# Nanobody replacements against a tetratricopeptide repeat protein

The target is a tetratricopeptide repeat protein from Bryobacteraceae, or possibly one domain of it. Its binding site is mostly helical, with hydrophobic side chains lying among charged ones. The binder is a nanobody of 118 residues. Every structure and outcome here is a computed prediction, and none rests on measurement.

Target sequence: MSRLEAVRALVAQDPTNSRIRFMLCMEYLGASDWQQAVSELKELLARDANYVAAYYQAGRASEELGEEDAARAFYRDGIDAARRTGDAHALSELQAALDILG

Starting binder: QVQLVESGGGLVQPGGSLRLSCVDSRSIVSDSILNWYRQAPGKERELVAALFPDGSASYADSVKGRFTISRDNAKNTVYLQMRDLKPEDTAVYYCNLYRLRSFRGSPWGQGTQVTVSS

Here is the predicted structure of the unmutated complex.
Amino acid sequence: MSRLEAVRALVAQDPTNSRIRFMLCMEYLGASDWQQAVSELKELLARDANYVAAYYQAGRASEELGEEDAARAFYRDGIDAARRTGDAHALSELQAALDILG
Amino acid sequence: QVQLVESGGGLVQPGGSLRLSCVDSRSIVSDSILNWYRQAPGKERELVAALFPDGSASYADSVKGRFTISRDNAKNTVYLQMRDLKPEDTAVYYCNLYRLRSFRGSPWGQGTQVTVSS
């Protein structure tokens, strides 16, 4: 039984919990299922726009898909969210990822 | 490689308490989601508790109010405090972690057996 299946079951019990859905996203990223990861991260962010870590992960997954414009958009939106929430570490990480991408 | 070793399991009567421990042989990284899973005989493994880097925790409905996940950074140890144990809590308990920056979860360890019976 995979870790992915266990996390999926927990999401089913509490489907609007951002942290649990973020765990599901991380499982898809670990499995290199970039498309599913982006899909779940978009759903998370539609419900919780201040979940700063999700922007970073969505940007990284978009890069793996070769979708650089989408990655830039996620990183920029993440920078905005990091500023709104006062998260200096996340802001630095997001800016660095955006800078590398060019 | 992160290698996690579980301990603290045992035989306990219904209503009893146990505290499970999970020690990282190298170091528990603060940028990780720390987790406890369990697998009962003949059942699928289930996630019972998660501790996020910001200190918040999430629990499966079946254990809410009875189980508490925590960590002690000085000891590189993750705990699962179990109270009001029930026969349905009988399982092998596993800890693991998932590193946010590297997209990598830890491998499964041997686990620690918890048996709740009269």
């Amino acid at each position: 039984m995979s870790r992915l299946e266990a996390v999926r079951a927990l999401v089913a019990q509490d489907p609007t919990n951002s942290r649990i859905r973020f765990m599901l996203c991380m499982e898809y990223l670990g499995a290199s299922d970039w498309q599913q990861a982006v899909s779940e991260l978009k759903e998370l962010l539609a419900r919780d726009a201040n979940y700063v870590a999700a922007y970073y992960q969505a940007g990284r997954a978009s890069e793996e898909l070769g979708e650089e414009d989408a990655a830039r958009a996620f990183y920029r939106d993440g920078i905005d969210a990091a500023r709104r929430t006062g998260d200096a570490h996340a802001l630095s990480e997001l800016q660095a990822a955006l800078d590398i991408l060019g | 490689q992160v290698q996690l070793v579980e301990s603290g399991g045992g035989l306990v009567q219904p209503g009893g308490s146990l505290r499970l421990s999970c020690v990282d042989s190298r170091s528990i990284v603060s940028d990780s989601i720390l987790n406890w899973y369990r697998q009962a005989p003949g059942k699928e493994r289930e996630l019972v508790a998660a501790l996020f880097p910001d200190g918040s925790a999430s629990y499966a409905d079946s254990v809410k109010g009875r189980f508490t996940i925590s960590r002690d950074n000085a000891k590189n140890t993750v705990y699962l405090q179990m109270r009001d144990l029930k026969p349905e809590d009988t399982a092998v308990y596993y800890c693991n972690l998932y590193r946010l920056r590297s997209f990598r979860g830890s491998p499964w360890g041997q686990g620690t057996q918890v048996t709740v019976s009269s």

Residues are numbered sequentially along each chain, without an antibody numbering scheme. At the start, the binder's CDR1 and CDR2 loops cover the target's R19, I20, F22 and M23, while its framework rests near R3, A6 and L10. CDR3 reaches across target M26 toward W34, Q57 and E93. Each trial modifies the running best, initially this starting design.

## Trial 1: Y98R and L100R

In CDR3, binder Y98 packs against target M26, while L100 touches F22 and makes a backbone hydrogen bond to Q57. Were the binder to take on Y98R and L100R, the predicted result would be a loss of binding. The variant has no reliable pose and is dropped. Extra positive charge beside binder R99 and R101 may be unwelcome, but neither arginine can be singled out.

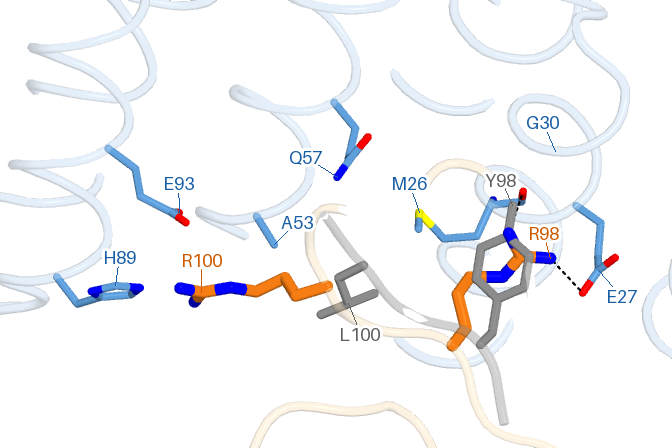
Y98R and L100R near target M26, E27 and Q57, with old side chains gray, new ones orange and target residues blue. The close-ups each come from a single predicted structure, whose polar contacts are dashed; the text counts only contacts that most of the models share.

## Trial 2: L100E and F103R

Binder L100 lies against target F22, and F103, further along CDR3, against L29, W34 and R60. With L100E and F103R, predicted binding comes out stronger than for the running best. Both are carried forward.

E100 preserves the leucine's contacts. R103 still touches target L29 and W34, and adds a backbone hydrogen bond with G30 and a salt bridge with E64, though it sits near the like-charged R60. Elsewhere, binder L47 and F52 gain packing and S56 loses target R19. Better charge pairing may contribute, but the two replacements share the credit.

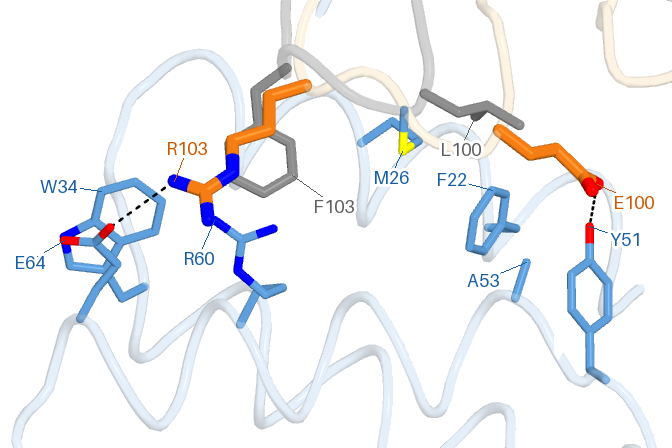
L100E and F103R with target F22, W34, R60 and E64.

## Trial 3: S58I

Binder S58, in CDR2, hydrogen-bonds to target N17 and touches I20. S58I within the binding region is predicted to disfavor binding, and the serine stays. Isoleucine keeps the I20 contact but cannot make the side-chain hydrogen bond. Binder I33 and L47 also lose some packing, so the branched side chain may nudge the nanobody out of place.

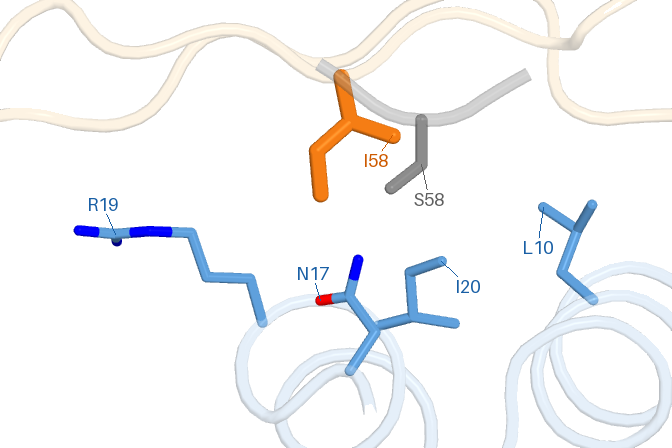
S58I beside target N17, R19 and I20.

## Trial 4: F52W

Binder F52, also in CDR2, rests on target R19, I20 and M23. Should the binder carry F52W, its affinity is expected to fall. No dependable pose emerges, and phenylalanine is retained. The larger indole ring may not fit the space these residues leave.

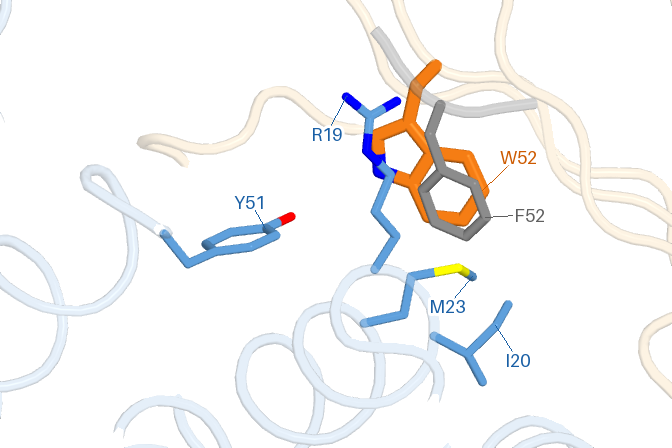
F52W among target R19, I20, M23 and Y51.

## Trial 5: Y59I and E100F

Binder Y59 in CDR2 makes a backbone hydrogen bond to target Q13, and E100 touches F22 and bonds through its backbone to Q57. Were the binder to take on Y59I and E100F, the modelled result would be a loss of binding. Neither is kept.

I59 has no stable target contact. F100 leaves F22 for target A53, Y56, A90 and E93, while binder L47 loses A6 and V7, and S58 loses N17. The new CDR3 packing apparently fails to repay the losses elsewhere.

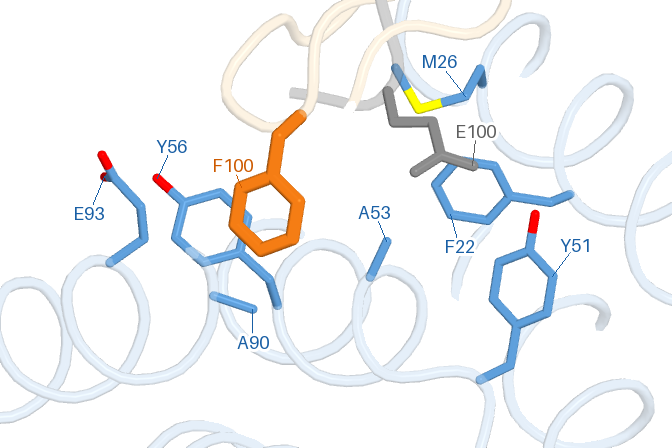
E100F with target F22, A53, Y56, A90 and E93.

## Trial 6: I33E and E100M

Binder I33, in CDR1, covers target F22 and M23, and E100 also touches F22. With I33E and E100M, predicted binding comes out far weaker than for the running best. The pair gives no trustworthy pose and is discarded. Pressing a carboxylate against hydrophobic residues is a plausible cause, although M100 may contribute.

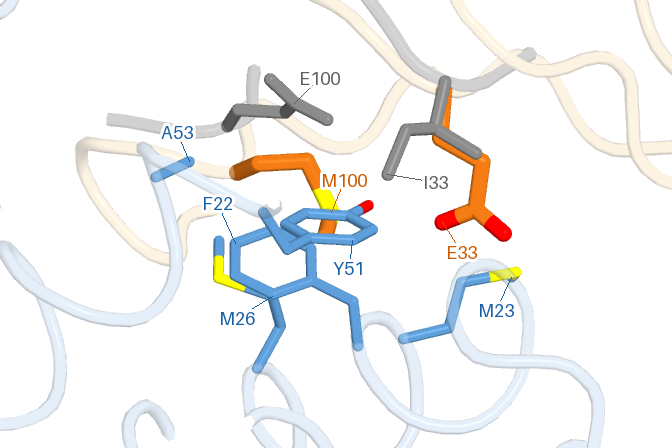
I33E and E100M near target F22, M23 and M26, with the variant laid onto the earlier design's pose.

## Trial 7: Y98R and G105P

Binder Y98 now touches target R3, M23, M26 and E27, hydrogen-bonding to the last. G105 in CDR3 only grazes R3. Together, Y98R and G105P are predicted to favor binding, and both join the running best.

R98 forms a salt bridge with target E27, packs against M26 and hydrogen-bonds to its backbone, despite the positive R3 nearby. P105 packs against R3 and may stiffen the loop, while binder R103 gives up its bond with G30. Either replacement could drive the gain. Y98R also appeared in trial 1, so its company evidently matters.

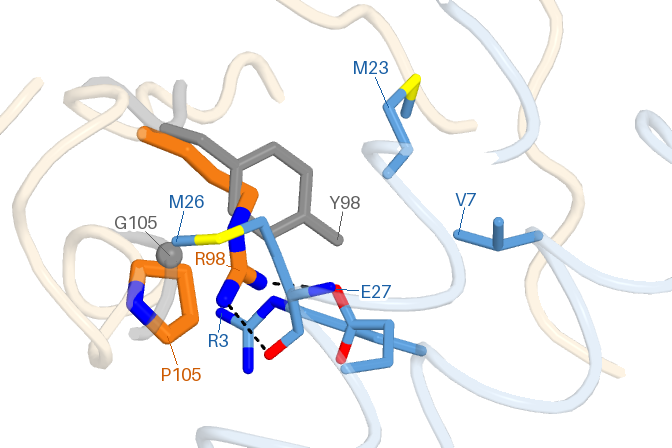
Y98R and G105P with target R3, M26 and E27.

## Trial 8: R99G

Binder R99, in CDR3, makes only glancing contact with target M26. Should the binder carry R99G, its predicted affinity will fall sharply. There is no reliable pose, and arginine stays. Target contacts do not explain this result; glycine may loosen the loop or remove support within the nanobody.

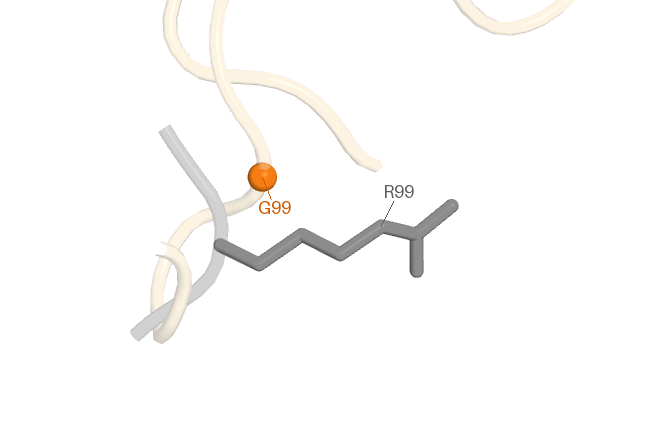
R99G, with no target residue close enough to be drawn.

## Trial 9: R101Y

Binder R101, in CDR3, packs against target E93 and forms a salt bridge with it. Were the binder to take on R101Y, the predicted result would be an improvement in binding. It is carried forward.

Tyrosine nestles among target A53, Y56, H89, A90 and E93, and hydrogen-bonds to the backbone of A53. Because this replacement comes alone, the gain is its own. Filling a partly hydrophobic hollow seems worth more here than an ion pair that must compete with water.

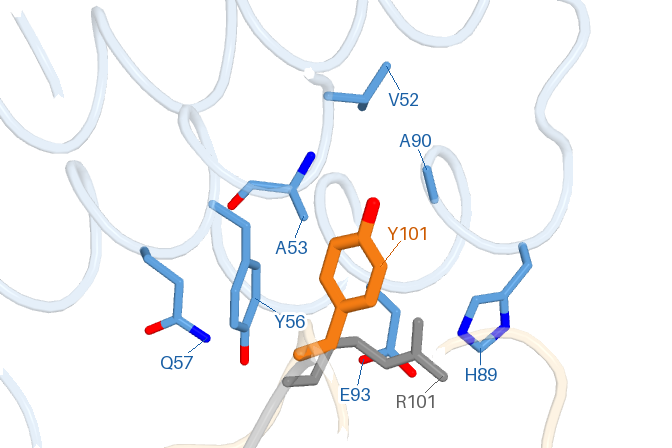
R101Y among target A53, Y56, H89, A90 and E93.

## Trial 10: R98N

Binder R98 pairs with target E27, and both packs against and hydrogen-bonds to M26. With R98N, computed binding comes out weaker than for the running best, so arginine remains. Asparagine retains only the M26 packing. It is neutral and shorter, and losing the polar links probably accounts for the decline.

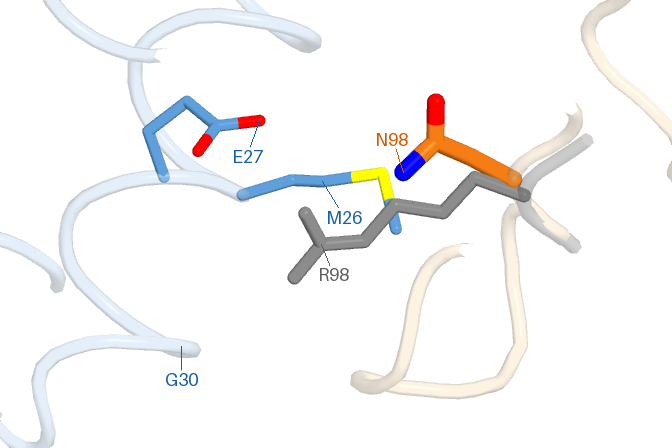
R98N near target M26, E27 and G30.

## Trial 11: Y101F and R103F

Binder Y101 fills the hollow by target Y56 and bonds to A53, while R103 touches W34 and pairs with E64. Y101F and R103F have a roughly neutral influence on predicted binding, and the running best stands.

F101 keeps the ring's packing without the hydrogen bond. F103 lies on target L29 and W34, giving up both the E64 salt bridge and the likely repulsion from R60. Unless the effects cancel, the ring at 101 matters more than its hydroxyl.

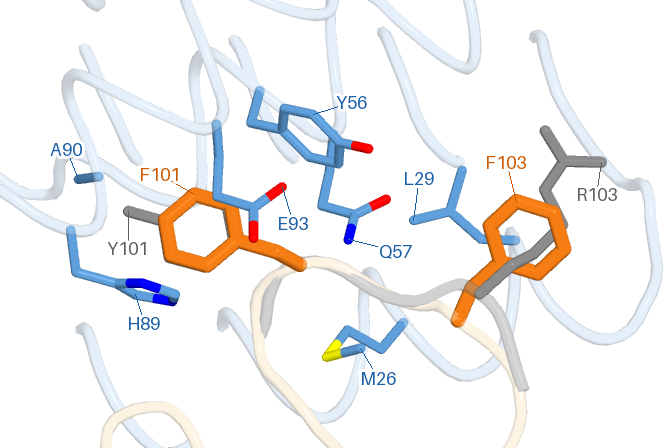
Y101F and R103F with target L29, Y56, H89 and E93.

## Trial 12: R103Y

Binder R103 sits against target W34, near both R60 and E64. Should the binder carry R103Y, its affinity is expected to hold about steady. The replacement is not adopted. Tyrosine spreads over target M26, L29, G30 and W34, suggesting that aromatic packing can substitute for a salt bridge partly offset by a like charge.

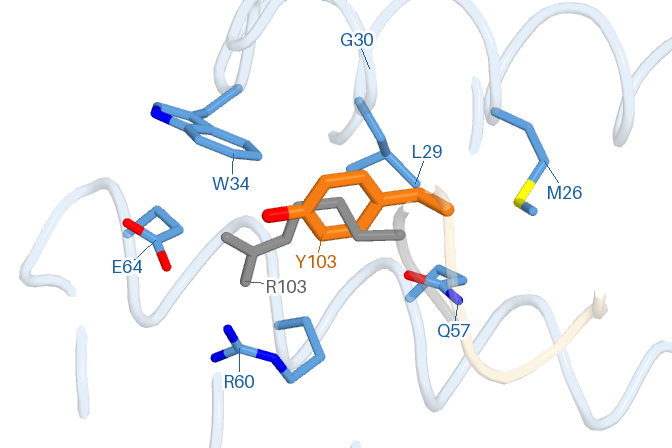
R103Y with target M26, L29, G30, W34 and E64.

## Trial 13: R98W and R103K

Binder R98 and R103 form salt bridges with target E27 and E64, respectively. Were the binder to take on R98W and R103K, the predicted result would be a large loss of binding. Both arginines stay.

W98 packs against target M26, L29 and G30 without pairing with E27. K103 loses W34 and E64 and lies against the like-charged R60. As position 103 tolerates losing its salt bridge, the likelier problems are the missing E27 link and lysine's uncompensated placement.

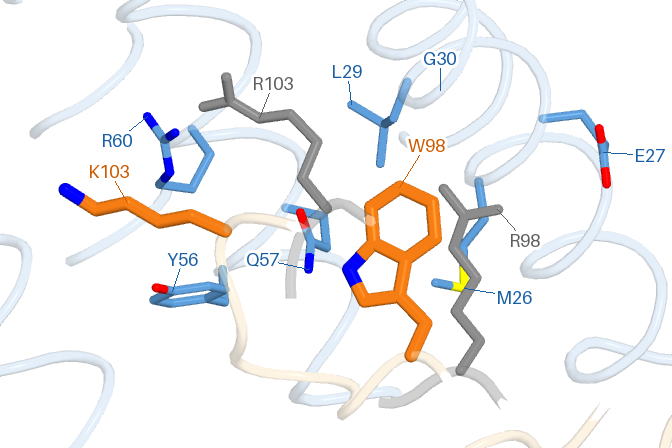
R98W and R103K with target M26, E27, L29 and R60.

## Trial 14: F52D and S106E

Binder F52 covers target R19, I20 and M23, and S106 in CDR3 makes a backbone hydrogen bond to R3. With F52D and S106E, modelled binding comes out far weaker than for the running best. No credible pose is found, and both are dropped. Although each acid replaces a residue near a target arginine, any attraction probably cannot make up for the lost ring.

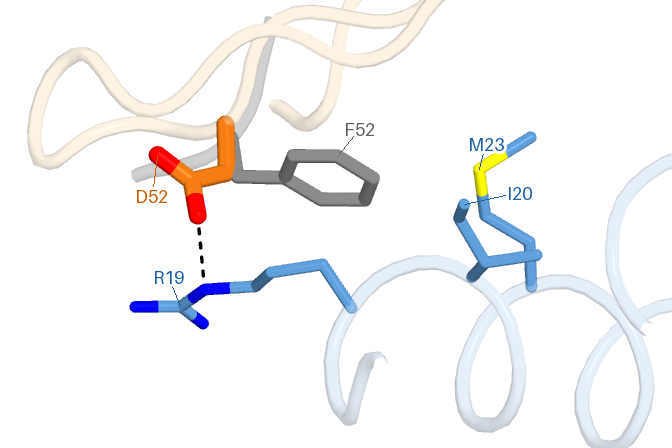
F52D beside target R19, I20 and M23.

## Trial 15: I33L and F52W

Binder I33 touches target F22 and M23, and F52 shares M23 while also covering R19 and I20. I33L and F52W are predicted to strongly disfavor binding, and neither is retained.

L33 loses F22, whereas W52 touches the same residues as phenylalanine. Hydrogen bonds from binder N96 to target R3 and from Y101 to A53 also vanish. Together with trial 4, this suggests that the patch selects for shape as well as hydrophobicity.

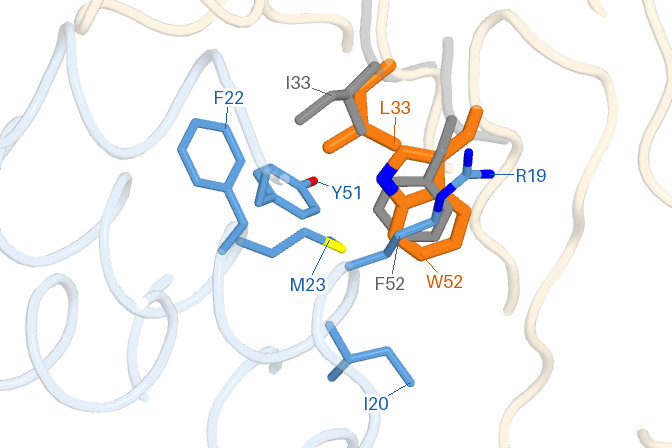
I33L and F52W with target R19, I20, F22 and M23.

## Trial 16: N35M and F52T

Binder N35, in CDR1, just brushes target M23, on which F52 packs. Should the binder carry N35M and F52T, its predicted affinity will fall steeply. The pose is unresolved and the pair is set aside. Threonine is probably too small to cover the patch, though methionine's part is unknown.

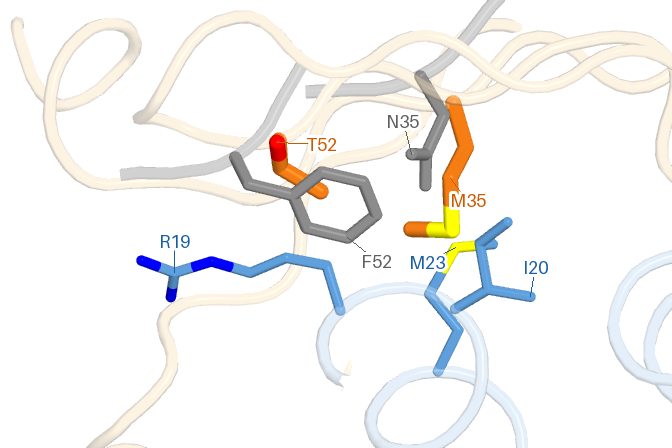
N35M and F52T near target R19, I20 and M23.

## Trial 17: S58A and R103F

Binder S58 now only packs against target I20, while R103 touches W34 and pairs with E64. Were the binder to take on S58A and R103F, the expected result would be essentially no change in binding. The running best stays.

A58 keeps I20, F103 packs against target L29, W34, Q57 and R60, and binder Y101 loses its bond to A53. Small size may be what position 58 needs, and 103 again accepts a ring.

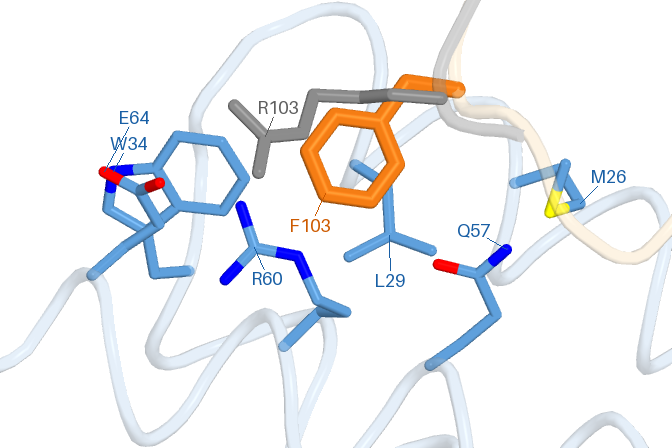
R103F with target L29, W34, Q57, R60 and E64.

## Trial 18: I33M and D54Y

Binder I33 covers target F22 and M23, and D54 in CDR2 forms a salt bridge with R19. With I33M and D54Y, predicted binding comes out weaker than for the running best, and both are dropped. M33 trades M23 for M26, Y54 scarcely reaches R19, and binder Y101 loses its A53 bond. Altered packing and the missing salt bridge could each contribute.

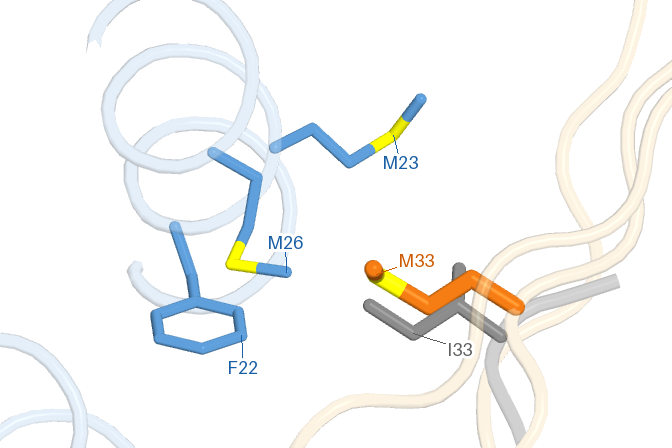
I33M with target F22, M23 and M26.

## Trial 19: R98K and R99K

Binder R98 bonds to target M26 and E27, while R99 lightly touches M26, H89 and E93. R98K and R99K are predicted to strongly disfavor binding, so the arginines remain.

K98 keeps only the M26 packing, K99 stays marginal, and binder I33, Y37 and L47 all lose some contact. Charge is unchanged, so arginine's reach and broad hydrogen-bonding head probably matter at one or both positions.

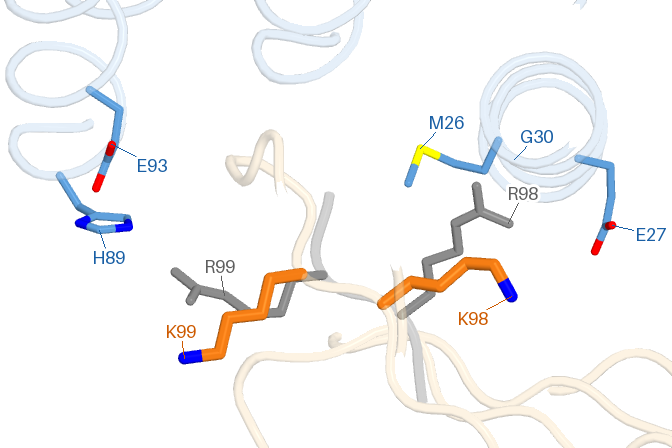
R98K and R99K near target M26, E27, H89 and E93.

## The final design

The overall best is the design from trial 9, carrying Y98R, L100E, R101Y, F103R and G105P, all in CDR3. Its interface is modelled with confidence, and its predicted binding is far stronger than the starting design's.

Final binder: QVQLVESGGGLVQPGGSLRLSCVDSRSIVSDSILNWYRQAPGKERELVAALFPDGSASYADSVKGRFTISRDNAKNTVYLQMRDLKPEDTAVYYCNLRREYSRRPSPWGQGTQVTVSS

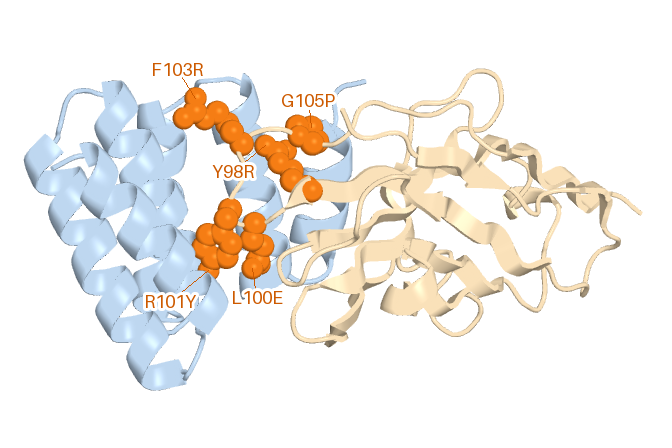
The final complex, with the target pale blue, the binder pale orange and side chains that differ from the start as orange spheres.

## What this target wants from a binder

The predictions favor closely fitted hydrophobic side chains over target I20, F22 and M23: phenylalanine at binder 52 and isoleucine at 33, although 33 was only changed alongside other positions. Nearby, they favor a small residue at 58 and keeping D54 against target R19. Framework Y37, L47 and W108 cover the target's first helix but were never varied.

In CDR3, the predictions favor arginine at 98 for target M26 and E27, and an aromatic ring at 101 for the hollow around A53, Y56 and A90. R99 is worth preserving despite its faint contacts. E100, which touches target F22 and hydrogen-bonds to Y51 in the final model, and P105, against R3, each arrived in a favorable pair. Position 103 accepts arginine, phenylalanine or tyrosine against target W34.

The predictions argue against resizing F52, placing acids on the hydrophobic patch, adding branched bulk at 58, putting glycine at 99, and assuming that lysine can stand in for arginine.